# Mutating a minibinder against a Knr4/Smi1-like domain

The target was a Knr4/Smi1-like domain-containing protein from Pirellulaceae. Its binding site combined an acidic stretch, a patch of aromatic and other nonpolar side chains, and a segment of exposed backbone. All structures and binding changes here were computed, and none was checked by measurement.

Target sequence: MTILYDELKKQILEDEDTDFDSVSDTTIAEIESDYPEIPQDYIAFLREVGWGAIAMCYVIYRSPKTFGEVYDAATPQDIILIGDNMSGRCIGFDKWTWNIVEVQNTGKVVPMDSSFSQAISEICYEIFEEED

Starting binder: GKSLKEEIIEIFEKYKEEVKEGKIDEVIKEVLKELKAVFYKHGLPEFKAPFFDKDHIYRFLRILARR

Predicted structure:
């Protein structure tokens, strides 16, 4: 049963200010080869929903980036980054624990108590439901 | 002053017509240069800009060009 993101996918892809594509099987295989322990809810998101820009507010990368690919002057971290809010605040994974982390715009890494699927759902809720 | 997001969008708007004309490859280097300057101005770590790589910039520029 592959319905993990059906509701979220509809919300993201119906938005006029969203530009998303699926991630290819070849790219997925490369990600899993590079990071065998990477959380599978993130992989499912790339496969089922995709990568790109959400509502001109957020970006999910086509593949993980190393910390040094994003933050030139920051202290090196054992973090991979998977998206950002267009203002220097990223989400990613700690490569030792595979917990989701937030990198604040100061460069500080903060562990999160959520899964990727919960984190991306909360991000999208803030984007699409904030106007209540 | 202007927020970081507002300045980023202003940069993308500046090149909107070039994107509509299919010239994004001609302007991408300049877009990255302006984005780096804005991030530096706002006190963020100097970036190498994965969300500003060619593929991501294309997505933002395409959204704006559709408007």

The 67-residue binder met the target mainly through its third helix and the loop before it. It served as the initial running best, and each candidate was made from the running best of the moment.

## E46P+A49G+D55M+R66Y

Following E46P+A49G+D55M+R66Y, the binder was predicted to bind less tightly, so the start was kept. The candidate could not be placed reliably. Binder loop residue Glu46 had made a backbone hydrogen bond with target Asp72, which proline, lacking an amide hydrogen, may have disturbed. On the third helix, D55M and R66Y removed charges that had paired with target Arg62 and Asp19, so there were several suspects.

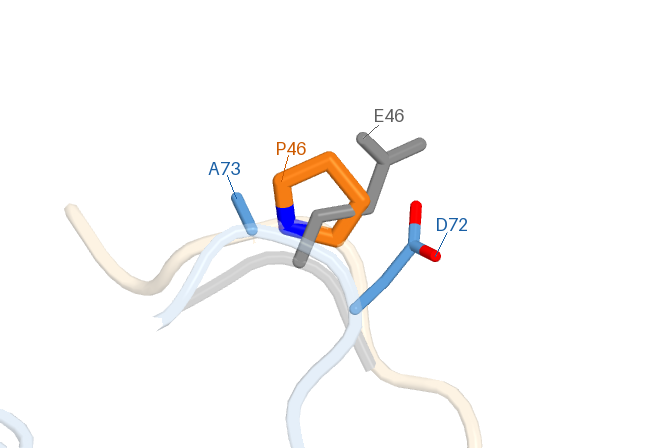
E46P near target Asp72 and Ala73, laid onto the earlier pose, with the old side chain gray, the new one orange and target residues blue. Dashes in these pictures mark polar contacts in a single prediction; the text goes by what most predictions agree on, which may be fewer bonds.

## L44F+K48R+I63R

Here was the deal with L44F+K48R+I63R: it was predicted to bind worse, and was dropped. Its pose was uncertain too. Binder Leu44 had touched target Asn105, and Lys48 had paired with target Asp72. Binder Ile63 had nestled against target residues 17 to 19 and Met56, where a long, charged arginine may have fitted poorly.

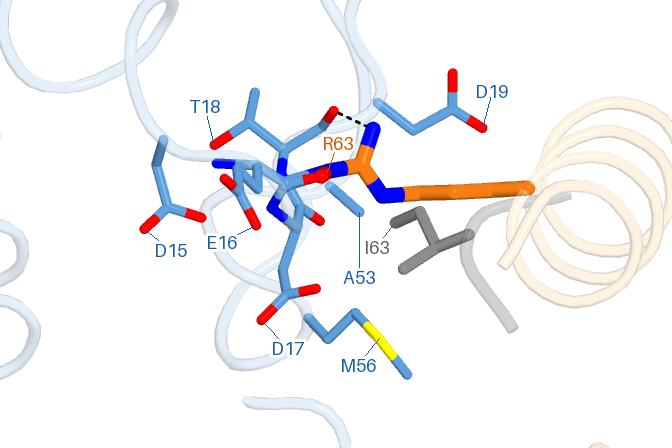
I63R beside target Asp17, Thr18, Asp19 and Met56.

## D55E+R59K

The D55E+R59K variant's predicted binding outperformed the running best, and both mutations were kept. Each preserved a charge on the third helix. Binder Glu55 still lay against target Trp51 and paired with target Arg62, while binder Lys59 retained the salt bridges to target Asp19 and Asp21. No contact was gained and some were lost, so the contacts did not explain the improvement.

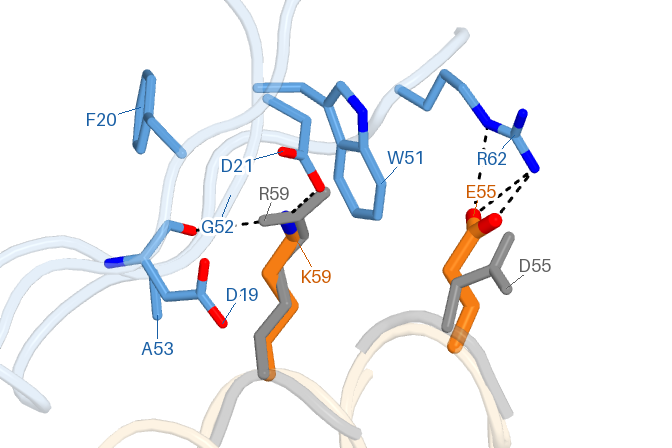
R59K and D55E with target Asp19, Asp21, Trp51 and Arg62.

## V31T+D53R

Variant V31T+D53R was predicted to be affinity-lowering and was set aside. In the binder's loop, Arg53 traded the aspartate's salt bridge with target Lys65 for a salt bridge and hydrogen bond with target Glu69. Binder His56 lost touch with target Tyr61. Position 31 made no steady target contact, though a polar threonine could have unsettled the binder's second helix.

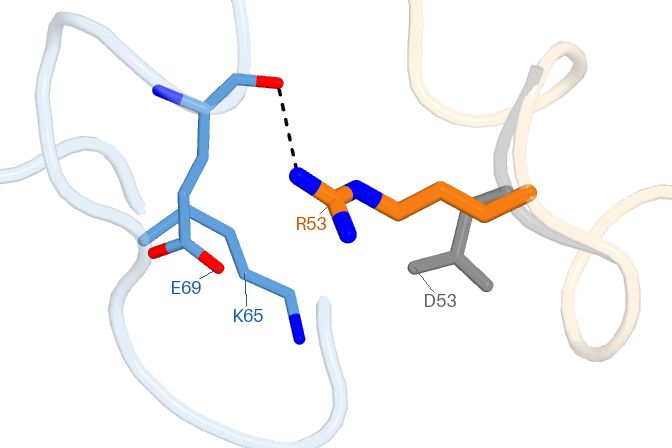
D53R with target Lys65 and Glu69.

## E55S+R66T

In the computational screen, E55S+R66T was predicted to weaken binding, and it went no further. Binder Ser55 only grazed target Trp51 and gave up the salt bridge with target Arg62. Binder Thr66 lost the arginine's hydrogen bonds to the backbone of target Glu16 and Thr18. Both replacements were probably too short to reach the old partners.

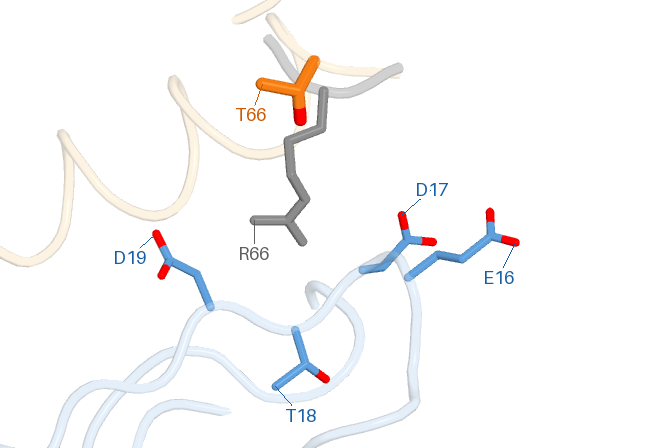
R66T beside target Glu16, Asp17, Thr18 and Asp19.

## G1S+F12L+P50A

With G1S+F12L+P50A, the binder was expected to bind more tightly, and this became the running best. In the loop, Pro50 had only brushed target Tyr61 and Asp84, whereas Ala50 rested against target Glu69. Binder Phe47 also gained contact with target Asn105. Ser1 and Leu12 made no steady target contact. Removing the proline may have let the loop settle, but that mutation was not tested alone.

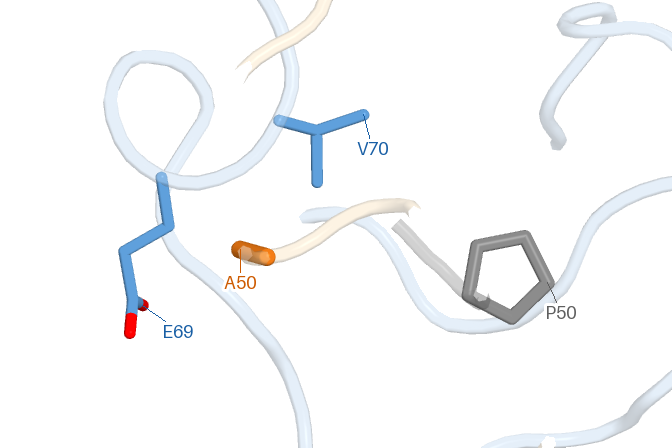
P50A near target Glu69 and Val70, with the old binder laid onto the new pose.

## K59V+R66Y

The story with K59V+R66Y was worse predicted binding, so neither mutation stayed. Binder Val59 still touched target Asp19 and Trp51 but could not form the lysine's salt bridges. Binder Tyr66 lost the arginine's bonds to the same acidic stretch. Binder Arg62 picked up target Asp21, apparently too little compensation for the missing positive charges.

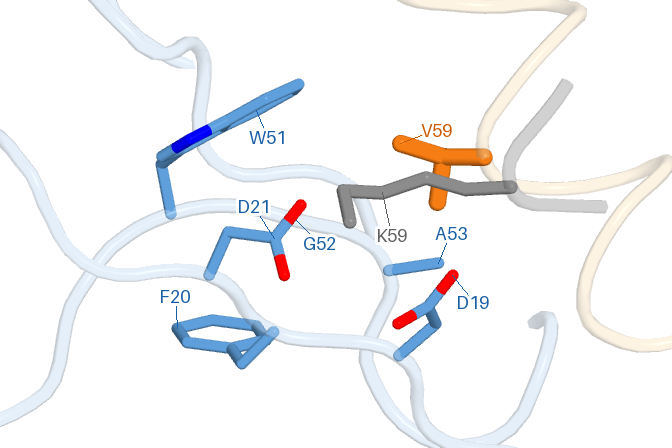
K59V with target Asp19, Asp21, Trp51 and Ala53.

## A50E+H56T+K59T+F60V

The A50E+H56T+K59T+F60V variant underperformed the running best in predicted binding and was discarded. Binder Glu50 lost contact with target Glu69, perhaps through charge repulsion. On the third helix, Thr56 let go of target Tyr61, and Thr59 lacked the salt bridges to target Asp19 and Asp21. Binder Val60 reached only target Met86, where phenylalanine had also covered Ala53 and Met56. Any of these losses could have mattered.

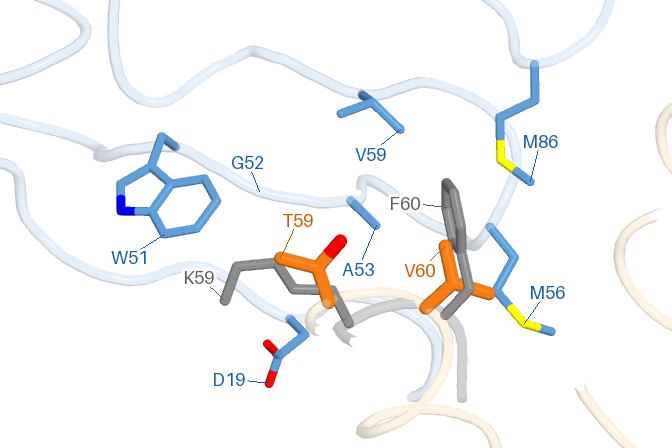
K59T and F60V with target Asp19, Trp51, Ala53, Met56 and Met86.

## K5L+D53R

Variant K5L+D53R was predicted to be affinity-enhancing and was carried forward. On the first helix, Lys5 had merely skimmed the surface around target Met56 and Met86, while Leu5 settled against target Cys57. Binder Ile9 gained contact with target Met56. Binder Arg53 sat near target Lys65, a like charge, in place of the old salt bridge. Since D53R had also appeared in a weaker candidate, the nonpolar leucine seemed the likelier source of the gain.

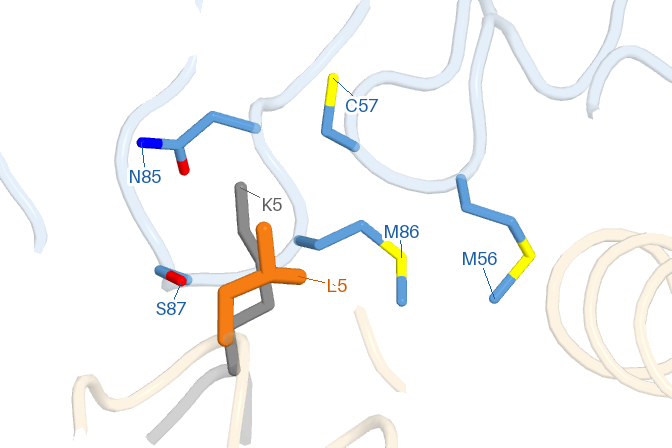
K5L with target Met56, Cys57, Met86 and Ser87.

## F39M+R66E

The screen predicted that F39M+R66E would weaken binding greatly, and it was rejected. No trustworthy pose emerged. Phe39, on the binder's second helix, had rested on target Ser87 and Gly88. R66E replaced a hydrogen-bond donor with a negative charge beside target Glu16, Asp17 and Asp19, making repulsion a plausible cause.

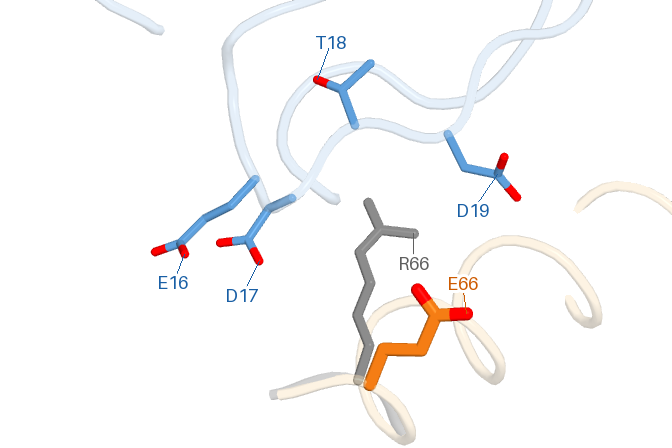
R66E beside target Glu16, Asp17, Thr18 and Asp19.

## K59G+I63N

After K59G+I63N, the binder was predicted to bind far less tightly, and the running best stood. The model could not dock it with confidence. Glycine removed the side chain that had paired with target Asp19 and Asp21, and it also tends to destabilize helices. Asparagine put a polar group where binder Ile63 had covered target Met56.

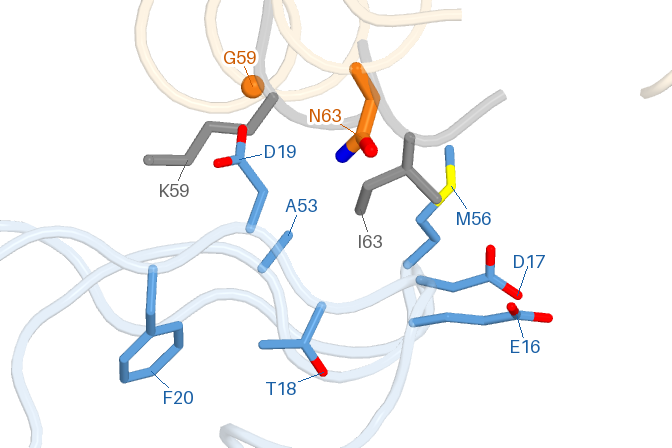
K59G and I63N with target Asp17, Thr18, Asp19 and Met56.

## F39Y+P45G+A49P+L61F

As for F39Y+P45G+A49P+L61F, it was predicted to bind better and took over as the running best. Binder Tyr39 kept an aromatic ring, now against target Met86, and added a hydrogen bond to that residue's backbone. Gly45 hardly touched the target, and Pro49 and Phe61 made no steady contact. The loop's contacts shifted, though: binder Leu44 met target Ser87, and Phe47 replaced Phe51 against target Asp84. The new bond and a reshaped loop may both have helped.

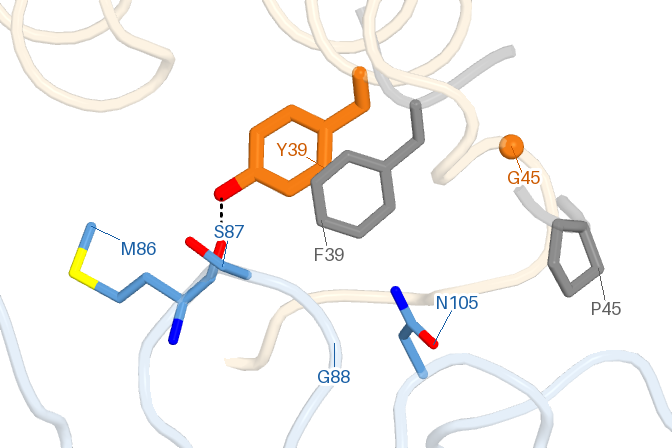
F39Y and P45G with target Met86, Ser87, Gly88 and Asn105.

## I9E+E46G

The I9E+E46G variant's computed binding surpassed the running best, so both mutations stayed. Binder Gly46 kept the backbone hydrogen bond with target Asp72 while shedding a negative side chain beside it, which probably eased repulsion. Binder Ala50 gained a backbone hydrogen bond to target Asp84. Position 9 only grazed target Met56, before and after.

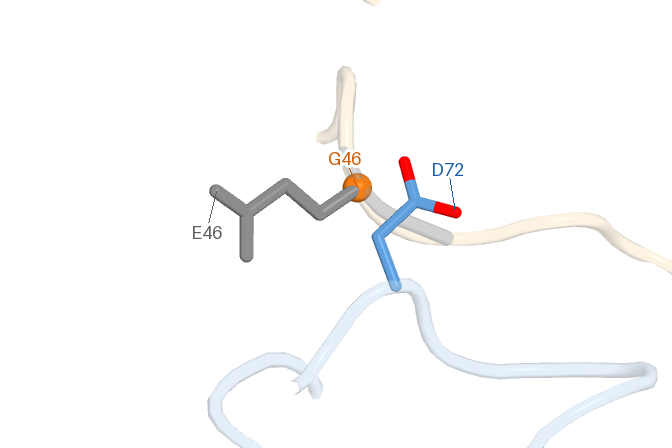
E46G beside target Asp72.

## K33R+H56V+I57L

Variant K33R+H56V+I57L came out as affinity-enhancing in the prediction and was adopted. Binder His56 had touched target Trp51, Val59 and Tyr61, whereas Val56 touched only target Val59. Binder positions 33 and 57 had no steady target contact. A nonpolar valine may have suited this spot, but the contacts alone did not account for the gain.

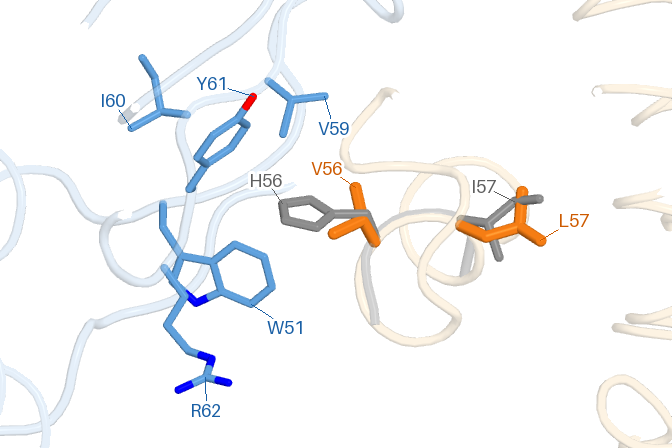
H56V and I57L with target Trp51, Val59 and Tyr61.

## Y39V+R67Y

In the screen, Y39V+R67Y was predicted to weaken binding, and it was not kept. Binder Val39 lost both the packing and the hydrogen bond with target Met86. At the binder's C-terminus, Tyr67 hydrogen-bonded to target Asp17 where arginine had made a salt bridge. Binder Arg53 also lost a salt bridge it had by then formed with target Glu69. New packing elsewhere apparently did not make up the difference.

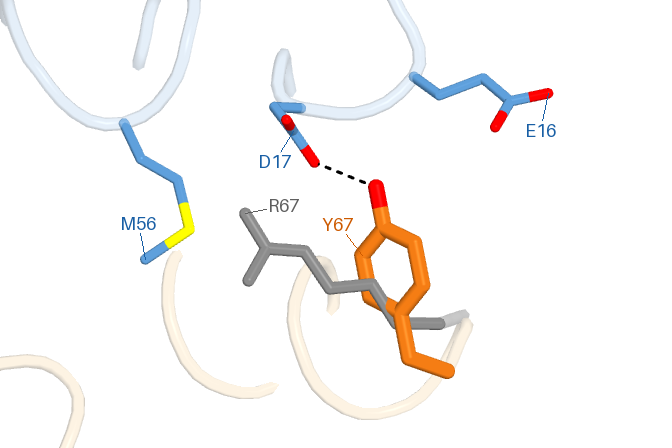
R67Y with target Glu16, Asp17 and Met56.

## G45H+K48I

Following G45H+K48I, the binder was predicted to bind about as tightly as the running best, which stayed in place. Binder His45 made no steady contact. Binder Ile48 lost the lysine's salt bridge with target Asp72 and its hydrogen bond to target Gly68. It kept the backbone hydrogen bond with target Val70 and lay against Val70 and Asp72, suggesting that backbone pairing and packing mattered more here than charge.

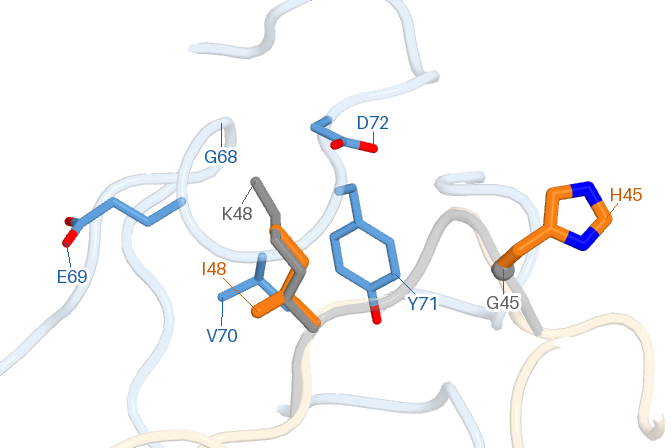
K48I and G45H with target Gly68, Val70 and Asp72.

## The best design and what the target wants

The best design was the one completed by K33R+H56V+I57L. It also carried G1S, K5L, I9E, F12L, F39Y, P45G, E46G, A49P, P50A, D53R, D55E, R59K and L61F. It was predicted to bind far better than the start, with a confidently modelled interface.

Final binder: SKSLLEEIEEILEKYKEEVKEGKIDEVIKEVLRELKAVYYKHGLGGFKPAFFRKEVLYKFFRILARR

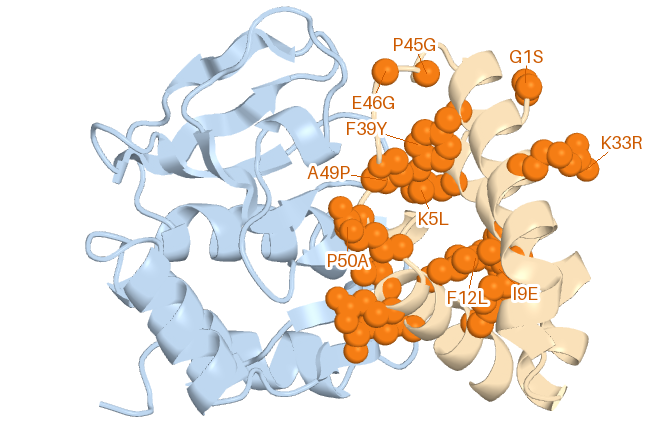
The whole final complex, with the target pale blue, the binder pale orange and side chains that differ from the start as orange spheres.

Mutations always came in groups, so the lessons for single positions are inferences. The predictions favored positive side chains at binder positions 59, 62, 66 and 67, facing the target's acidic stretch from Glu16 to Asp21. They also favored an acid at binder position 55, opposite target Arg62.

Around target Met56, Val59 and Met86, they favored nonpolar cover from binder Leu5, Ile8, Phe51, Val56, Phe60, Ile63 and Leu64, with Tyr39 adding a hydrogen bond. In the binder's loop, they favored small residues at 46 and 50, Phe47 spread between target Val70 and Gly88, and backbone pairing with target Val70 and Asp72. Binder position 48 tolerated isoleucine, and the evidence on Arg53 was mixed.

The changes to avoid, going by the predictions, were removing the positive charge at binder position 59 or 66, making 63 polar, shrinking the aromatics at 39 or 60, and placing proline at 46.